# Tuning a minibinder against a YARHG domain-containing protein

The target is a YARHG domain-containing protein, possibly a single domain of it. Its binding site is mostly helical and mixes charged and hydrophobic side chains.

Target sequence: MNKLKQILIFSTTFACSALSVAQIPQISASWTGLYNDEQKISLFFQQKGTDITGYSLLNGKQTHFKGKIQQTDLNYTLSLNEIGQGADVGKFILDYKNNTMPIDAQWLSAAKTVKPKFFSLSSQQCKYAKGQGEFPDASSRLLKDADLQVPLGQLQYMRNEIYARHGYAFQNKKWAITFSQNDWYMPCYTNVDTRLTKIEKENVKRIKLVEPYAKDLDWGR

Starting binder, 85 residues: SELEEMLRKRGFSEEQVDDFKLRLFILRAFFGWLEGSKPNEEVEKIRKALEEAMEQVAEGKLTPEEALKILDELIKRLHAVFKRQ

Here is the predicted structure of the unmutated complex.
Amino acid sequence: MNKLKQILIFSTTFACSALSVAQIPQISASWTGLYNDEQKISLFFQQKGTDITGYSLLNGKQTHFKGKIQQTDLNYTLSLNEIGQGADVGKFILDYKNNTMPIDAQWLSAAKTVKPKFFSLSSQQCKYAKGQGEFPDASSRLLKDADLQVPLGQLQYMRNEIYARHGYAFQNKKWAITFSQNDWYMPCYTNVDTRLTKIEKENVKRIKLVEPYAKDLDWGR
Amino acid sequence: SELEEMLRKRGFSEEQVDDFKLRLFILRAFFGWLEGSKPNEEVEKIRKALEEAMEQVAEGKLTPEEALKILDELIKRLHAVFKRQ
């Protein structure tokens, strides 16, 4: 059996078959990456053929977009127009290859005086980050008095880390930047209150009880 | 502990026992900080109110929810005294 004949047969059938370049790939629904090298942005897609709709999450704000995917030379380009007005509105241009490779992304403001932004996106699913972070016990067991006798900064970190494990898209830029430094963190939701477990809700309540007094009880007497 | 067993006997859930202990810790810490200060009438009123609340809990005269609410109020009062010194 001649390998050249098999190659020619496959080449001929590929040239004549519906497997040709008429097919548009199915893109993963969720992607995240560092925006401005400091905080994660997430993009979420709904795809119907060449039509793409969805939204971005940045700074706790959800911004909707519409657009299309087209084949451009060797890759595919997504051109996604944000819905709204002003300097915070613009267009994403995404260079997509496949779901296992990073997207090279640009954001172009509607205001031509605003410089383009460049960043990379990787496919990632919104999952509860079980056991991740500096204080995973705050999600897995009830915190005791001794766990709460810590500086105010650590109390605030512990509380926000509970939310981060659920993919909370922080409005507070300090916390957005802080948790964006972790591979396990992905901003997914603008509200996670109903996602917290009973233990986590109780721990948030306990941490919040101590926070107003933590500075005055700082043990640094 | 003796406190924990008393609270369970009076119908506090494990969660409510821990909540009660956390509030007592805060009160005791502020009382400790205020011990070196001049005598203060409000501090003594708060201390007496805490003793009365503890007695009422031990006697079954307060629900867990009522007890926790009283301790929260005493914390606010005692913290206000601490802030004014």
């Amino acid at each position: 059996m001649n390998k050249l004949k098999q190659i020619l047969i496959f080449s001929t059938t590929f040239a004549c078959s519906a497997l040709s370049v008429a097919q548009i790939p199915q893109i993963s629904a969720s992607w995240t990456g560092l925006y401005n090298d400091e905080q994660k942005i997430s993009l979420f897609f709904q795809q119907k053929g060449t039509d793409i709709t969805g939204y971005s999450l940045l700074n706790g704000k959800q911004t909707h977009f519409k657009g299309k995917i087209q084949q451009t030379d060797l890759n595919y380009t997504l051109s996604l127009n944000e819905i709204g007005q002003g300097a915070d509105v613009g267009k994403f241009i995404l260079d997509y290859k496949n779901n296992t490779m990073p997207i090279d992304a640009q954001w172009l403001s509607a205001a031509k005086t605003v410089k383009p932004k460049f960043f990379s996106l990787s496919s990632q699913q919104c999952k509860y980050a079980k056991g991740q972070g500096e204080f995973p016990d705050a999600s897995s067991r009830l915190l005791k008095d001794a766990d709460l006798q810590v500086p105010l900064g650590q109390l605030q970190y512990m509380r926000n880390e509970i939310y981060a494990r659920h993919g909370y898209a922080f409005q507070n830029k300090k916390w957005a930047i802080t948790f964006s430094q972790n591979d396990w963190y992905m901003p997914c939701y603008t509200n996670v209150d109903t996602r917290l477990t009973k233990i986590e809700k109780e721990n948030v309540k306990r941490i919040k009880l101590v926070e107003p007094y933590a500075k005055d009880l700082d043990w640094g007497r | 502990s003796e406190l924990e067993e008393m609270l369970r006997k009076r119908g506090f859930s494990e969660e409510q026992v821990d909540d009660f202990k956390l509030r007592l810790f805060i009160l005791r810490a502020f009382f400790g900080w205020l011990e070196g200060s001049k005598p203060n009438e409000e501090v003594e009123k708060i201390r007496k109110a805490l003793e009365e609340a503890m007695e009422q809990v031990a006697e079954g005269k307060l629900t867990p929810e009522e007890a926790l609410k009283i301790l929260d109020e005493l914390i606010k009062r005692l913290h206000a005294v601490f802030k004014r010194q």

The binder's second helix runs from the target's charged Lys144, Glu202 and Arg206 across its Leu209, Tyr213, Leu217 and Trp219. The fourth helix meets target Tyr213 and Asp216.

All structures and changes in binding here are predicted, not measured. Each round makes substitutions in the working design, the best binder so far.

## Round 1

Problem: What happens when Asp72 to Met and His79 to Val are combined in the fourth helix?

Solution: Predicted binding is weaker, and neither is kept. Asp72 only grazes target Leu209, but His79 rests against target Tyr213 and hydrogen-bonds to Asp216. Valine's side chain cannot form that bond, a possible cause, though the variant has no reliable pose.

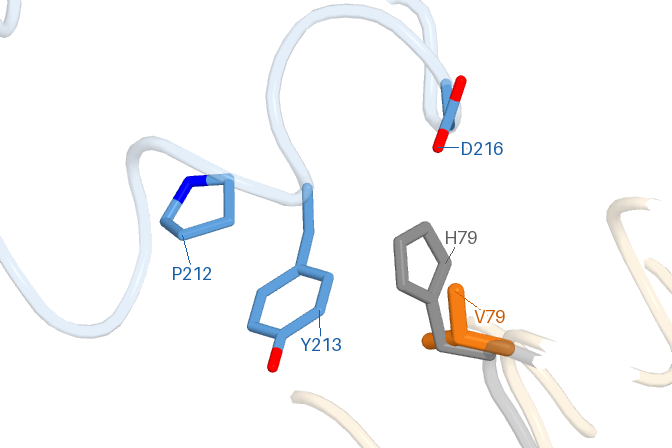
His79 to Val near target Pro212, Tyr213 and Asp216, with the old side chain gray, the new one orange and target residues blue. In every panel, a dashed line is a polar contact in that particular model; the description keeps to bonds found in a majority of the models.

## Round 2

Problem: How does the binder fare with His79 to Trp and Phe82 to Lys?

Solution: The calculation disfavors the pair, so the start stands. Both original residues touch target Asp216, His79 through a hydrogen bond. Lysine could in principle pair with that acid, but the new contacts are uncertain, and neither substitution can be blamed alone.

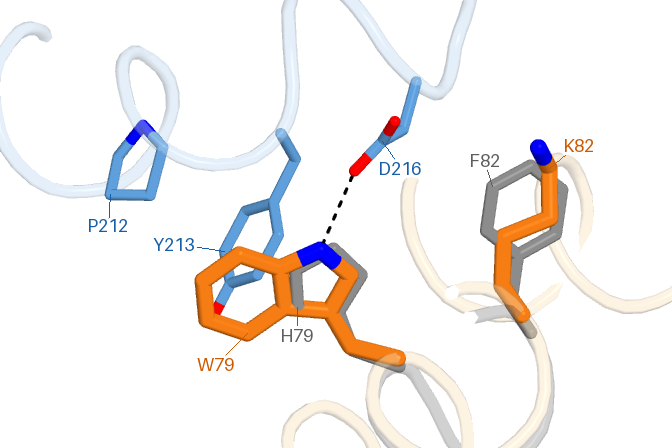
His79 to Trp and Phe82 to Lys beside target Pro212, Tyr213 and Asp216.

## Round 3

Problem: What follows from Asp19 to Gln in the second helix, with Phe82 to His?

Solution: The predicted effect is negative, and both are dropped. Asp19 sits near the like-charged target Glu202 but forms a salt bridge with Arg206. Neutral glutamine would remove repulsion and attraction alike, while histidine offers target Asp216 a smaller ring. No dependable pose shows which matters.

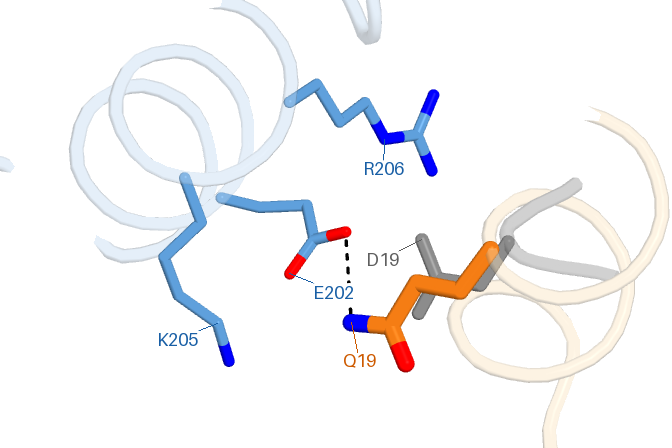
Asp19 to Gln with target Glu202, Lys205 and Arg206.

## Round 4

Problem: Do Glu15 to Tyr and Ile26 to Arg, both in the second helix, help or hurt?

Solution: Together they are predicted to be harmful and are discarded. Glu15 lies against target Glu202 and has a backbone hydrogen bond with Arg206; Ile26 nestles against target Leu209 and Tyr213. Burying a charge on that hydrophobic patch may be costly, although the variant cannot be placed with confidence.

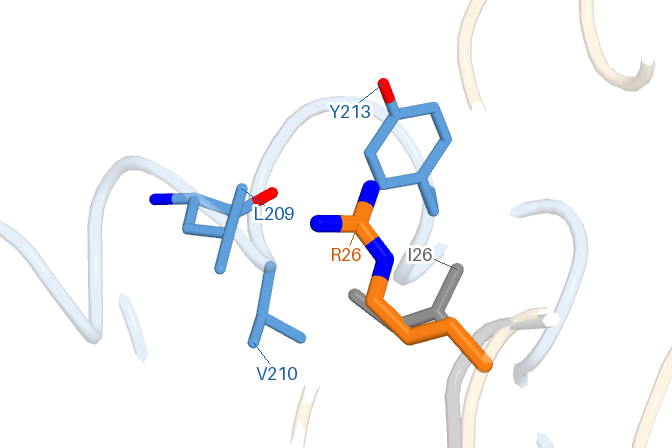
Ile26 to Arg, overlaid on the earlier design's pose, near target Leu209, Val210 and Tyr213.

## Round 5

Problem: What does Phe25 to Met do in the second helix?

Solution: Predicted binding is much stronger, and this becomes the working design. Phenylalanine touches target Gln149 and Trp219; methionine keeps both and adds Asp145. Binder Trp33 also gains packing against target Leu217 and a hydrogen bond to its backbone. A flexible chain probably lets the helix settle better than a rigid ring does.

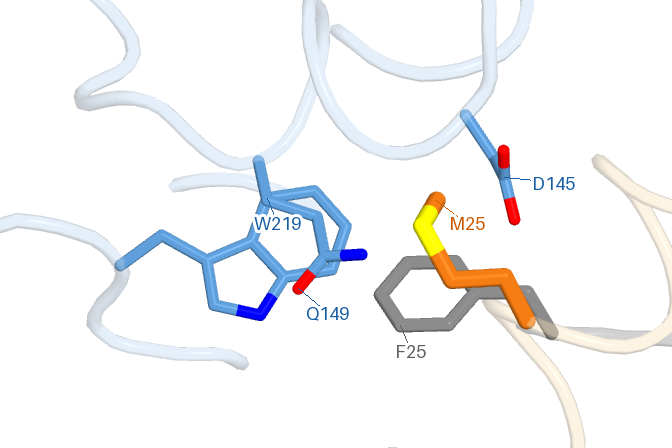
Phe25 to Met among target Asp145, Gln149 and Trp219.

## Round 6

Problem: Further along that helix, what comes of Ala29 to Leu with Phe30 to Val?

Solution: The pair is strongly disfavored by the calculation and left behind. Ala29 touches target Leu217, while Phe30 spans target Tyr213, Asp216 and Leu217. Leucine may crowd a tight spot, or valine may fall short of the ring's reach; without a trustworthy pose, both remain guesses.

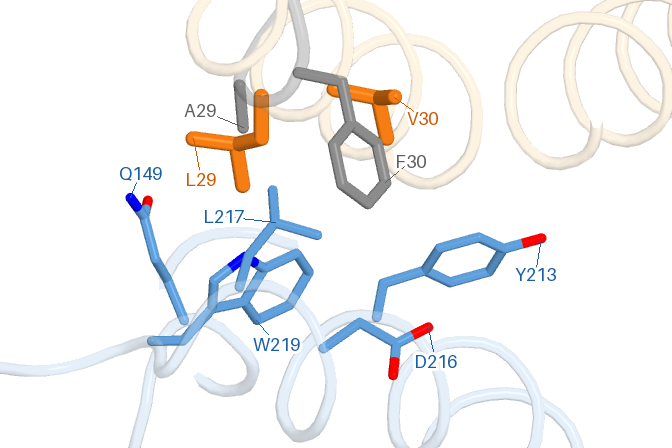
Ala29 to Leu and Phe30 to Val near target Tyr213, Asp216, Leu217 and Trp219.

## Round 7

Problem: How does Leu22 to Ile, in the middle of the second helix, turn out?

Solution: The predicted effect is large and positive, so Ile22 is kept. Leucine contacts target Asp145, Leu148, Arg206, Leu209 and Val210, and isoleucine lets go of Leu209 and Val210. Meanwhile binder Lys21 reaches target Asp145, and binder Ala29 reaches target Trp219. Branching closer to the backbone may improve how the whole helix sits.

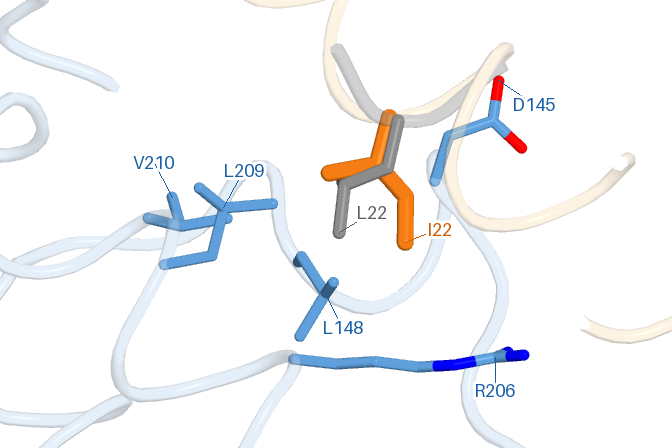
Leu22 to Ile with target Asp145, Leu148, Arg206, Leu209 and Val210.

## Round 8

Problem: What is the effect of Ile75 to Trp in the fourth helix?

Solution: Predicted binding is far weaker, and isoleucine stays. Ile75 leans on target Tyr213, which binder Ile26, Phe30 and His79 also surround in the starting model. The bulky indole may not fit there, though the variant yields no reliable arrangement to inspect.

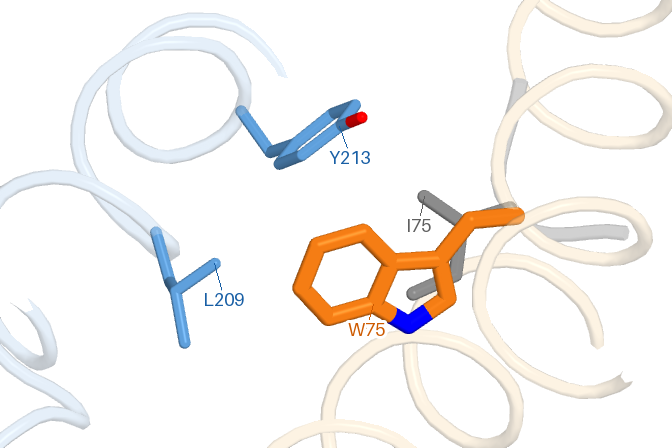
Ile75 to Trp beside target Leu209 and Tyr213.

## Round 9

Problem: How do Glu15 to Phe and Ile22 to Lys perform together?

Solution: They are predicted to be very harmful, and neither is adopted. The binder shifts to a different pose. Glu15 lies near target Glu202, whereas Phe15 finds no lasting partner. Lys22 touches target Leu209 in place of isoleucine's Asp145, Leu148 and Arg206. A positive charge plausibly suits that partly hydrophobic, arginine-lined spot poorly, but its effect is not isolated.

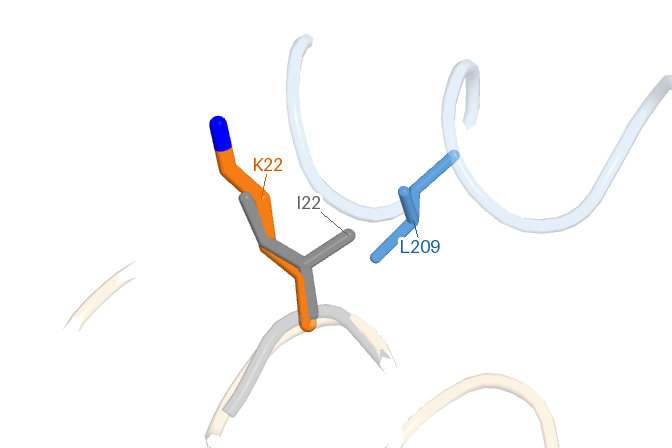
Ile22 to Lys near target Leu209, with the old binder overlaid on the new pose.

## Round 10

Problem: What results from Asp18 to Lys and Met25 to Phe in the second helix?

Solution: The calculation heavily disfavors them, leaving the working design unchanged. Asp18 forms salt bridges with target Lys144 and Arg206, which would probably repel a lysine. Replacing Met25, seated against target Asp145, Gln149 and Trp219, reverses round 5. Both may contribute, and the new pose is unresolved.

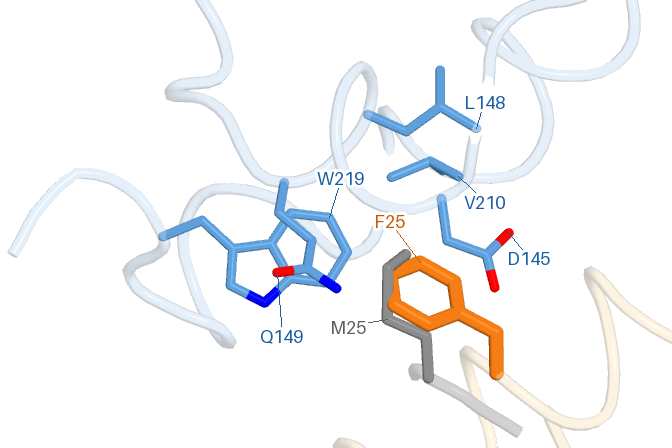
Met25 to Phe with target Asp145, Leu148, Gln149, Val210 and Trp219.

## Round 11

Problem: How does Ile75 to Tyr compare with the working design?

Solution: Its predicted effect is negative, so Ile75 remains. Tyrosine still meets target Tyr213, but binder Arg23 loses target Leu209 and binder Ala29 loses target Trp219. Together with round 8, this suggests that a large ring here disturbs the seating of the second helix.

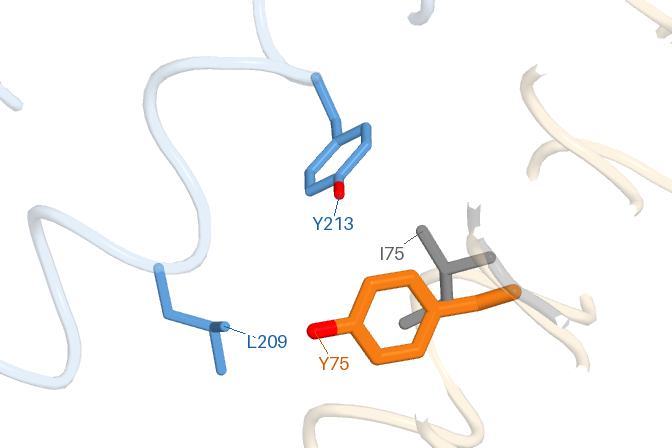
Ile75 to Tyr next to target Leu209 and Tyr213.

## Round 12

Problem: What happens with Glu15 to Ile plus Asp19 to Glu?

Solution: The pair is favored by the calculation, and both join the working design. Ile15 packs against target Glu202, where glutamate brought a like charge. Glu19 is still near that acid, but the salt bridge moves from target Arg206 to Lys205. Binder Ala29 loses target Trp219. Reduced repulsion, the new pairing or both could explain the gain.

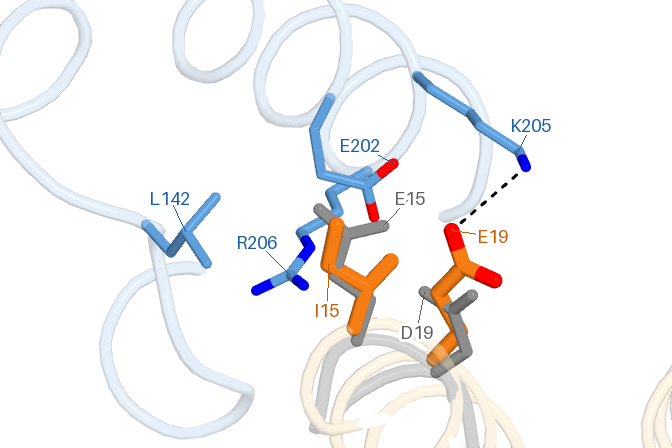
Glu15 to Ile and Asp19 to Glu near target Leu142, Glu202, Lys205 and Arg206.

## Round 13

Problem: What does Lys21 to Asn do in the second helix?

Solution: Predicted binding is about the same, and Lys21 is retained. Lysine lies against target Asp145, while the shorter asparagine only brushes it. That contact apparently contributes little, despite the opposite charges of lysine and aspartate.

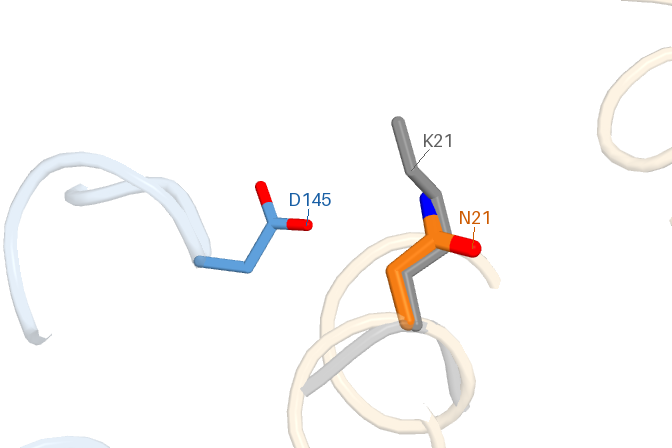
Lys21 to Asn beside target Asp145.

## Round 14

Problem: How does His79 to Val fare on its own?

Solution: It is predicted to be harmful, so histidine stays. Valine preserves the packing against target Tyr213 but lacks the hydrogen bond to Asp216. With no accompanying substitution, this supports the idea from round 1 that the bond matters.

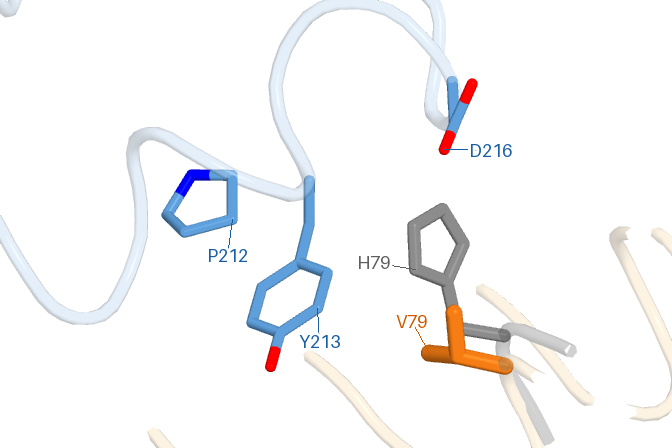
His79 to Val with target Pro212, Tyr213 and Asp216.

## Round 15

Problem: What comes of Met6 to Leu in the first helix?

Solution: It is predicted to be harmless but no real help, and is not carried forward. Neither side chain makes lasting contact with the target, which probably explains why exchanging these similar hydrophobic residues changes so little.

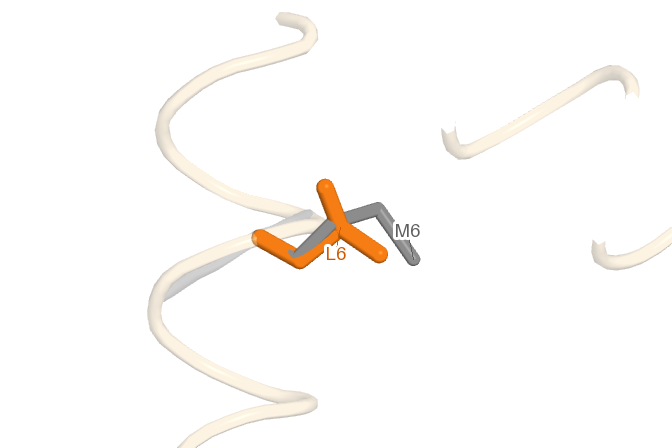
Met6 to Leu, with no target residue close enough to be drawn.

## What this target wants from a binder

The best design carries Glu15 to Ile, Asp19 to Glu, Leu22 to Ile and Phe25 to Met. Its predicted binding is much stronger than the start's, and its interface is modelled with confidence.

Final binder: SELEEMLRKRGFSEIQVDEFKIRLMILRAFFGWLEGSKPNEEVEKIRKALEEAMEQVAEGKLTPEEALKILDELIKRLHAVFKRQ

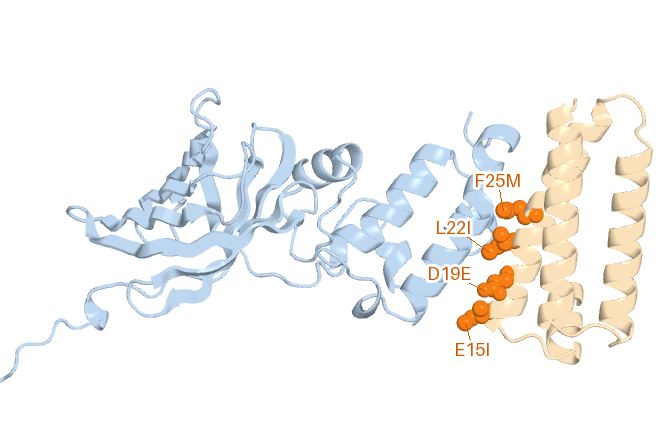
The whole final complex, with the target pale blue, the binder pale orange and side chains that differ from the start as orange spheres.

At the core of the binder's second helix, the predictions favor hydrophobic side chains of a particular shape: branched Ile22 against target Leu148 and Arg206, and flexible Met25 against target Asp145, Gln149 and Trp219. Binder Ile26, small Ala29 and aromatic Phe30 extend that surface over target Tyr213 and Leu217, though the evidence for them comes only from paired substitutions.

At the charged end, also judged from pairs, the favored binder offers acidic Asp18 to target Lys144 and Arg206, acidic Glu19 to target Lys205, and uncharged Ile15 to target Glu202. In the fourth helix, it sets compact Ile75 on target Tyr213, with hydrogen-bonding His79 and the ring of Phe82 at target Asp216.

The predictions argue against large rings at binder position 75, phenylalanine at 25 and valine at 79, and more tentatively against positive charges at 18, 22 and 26.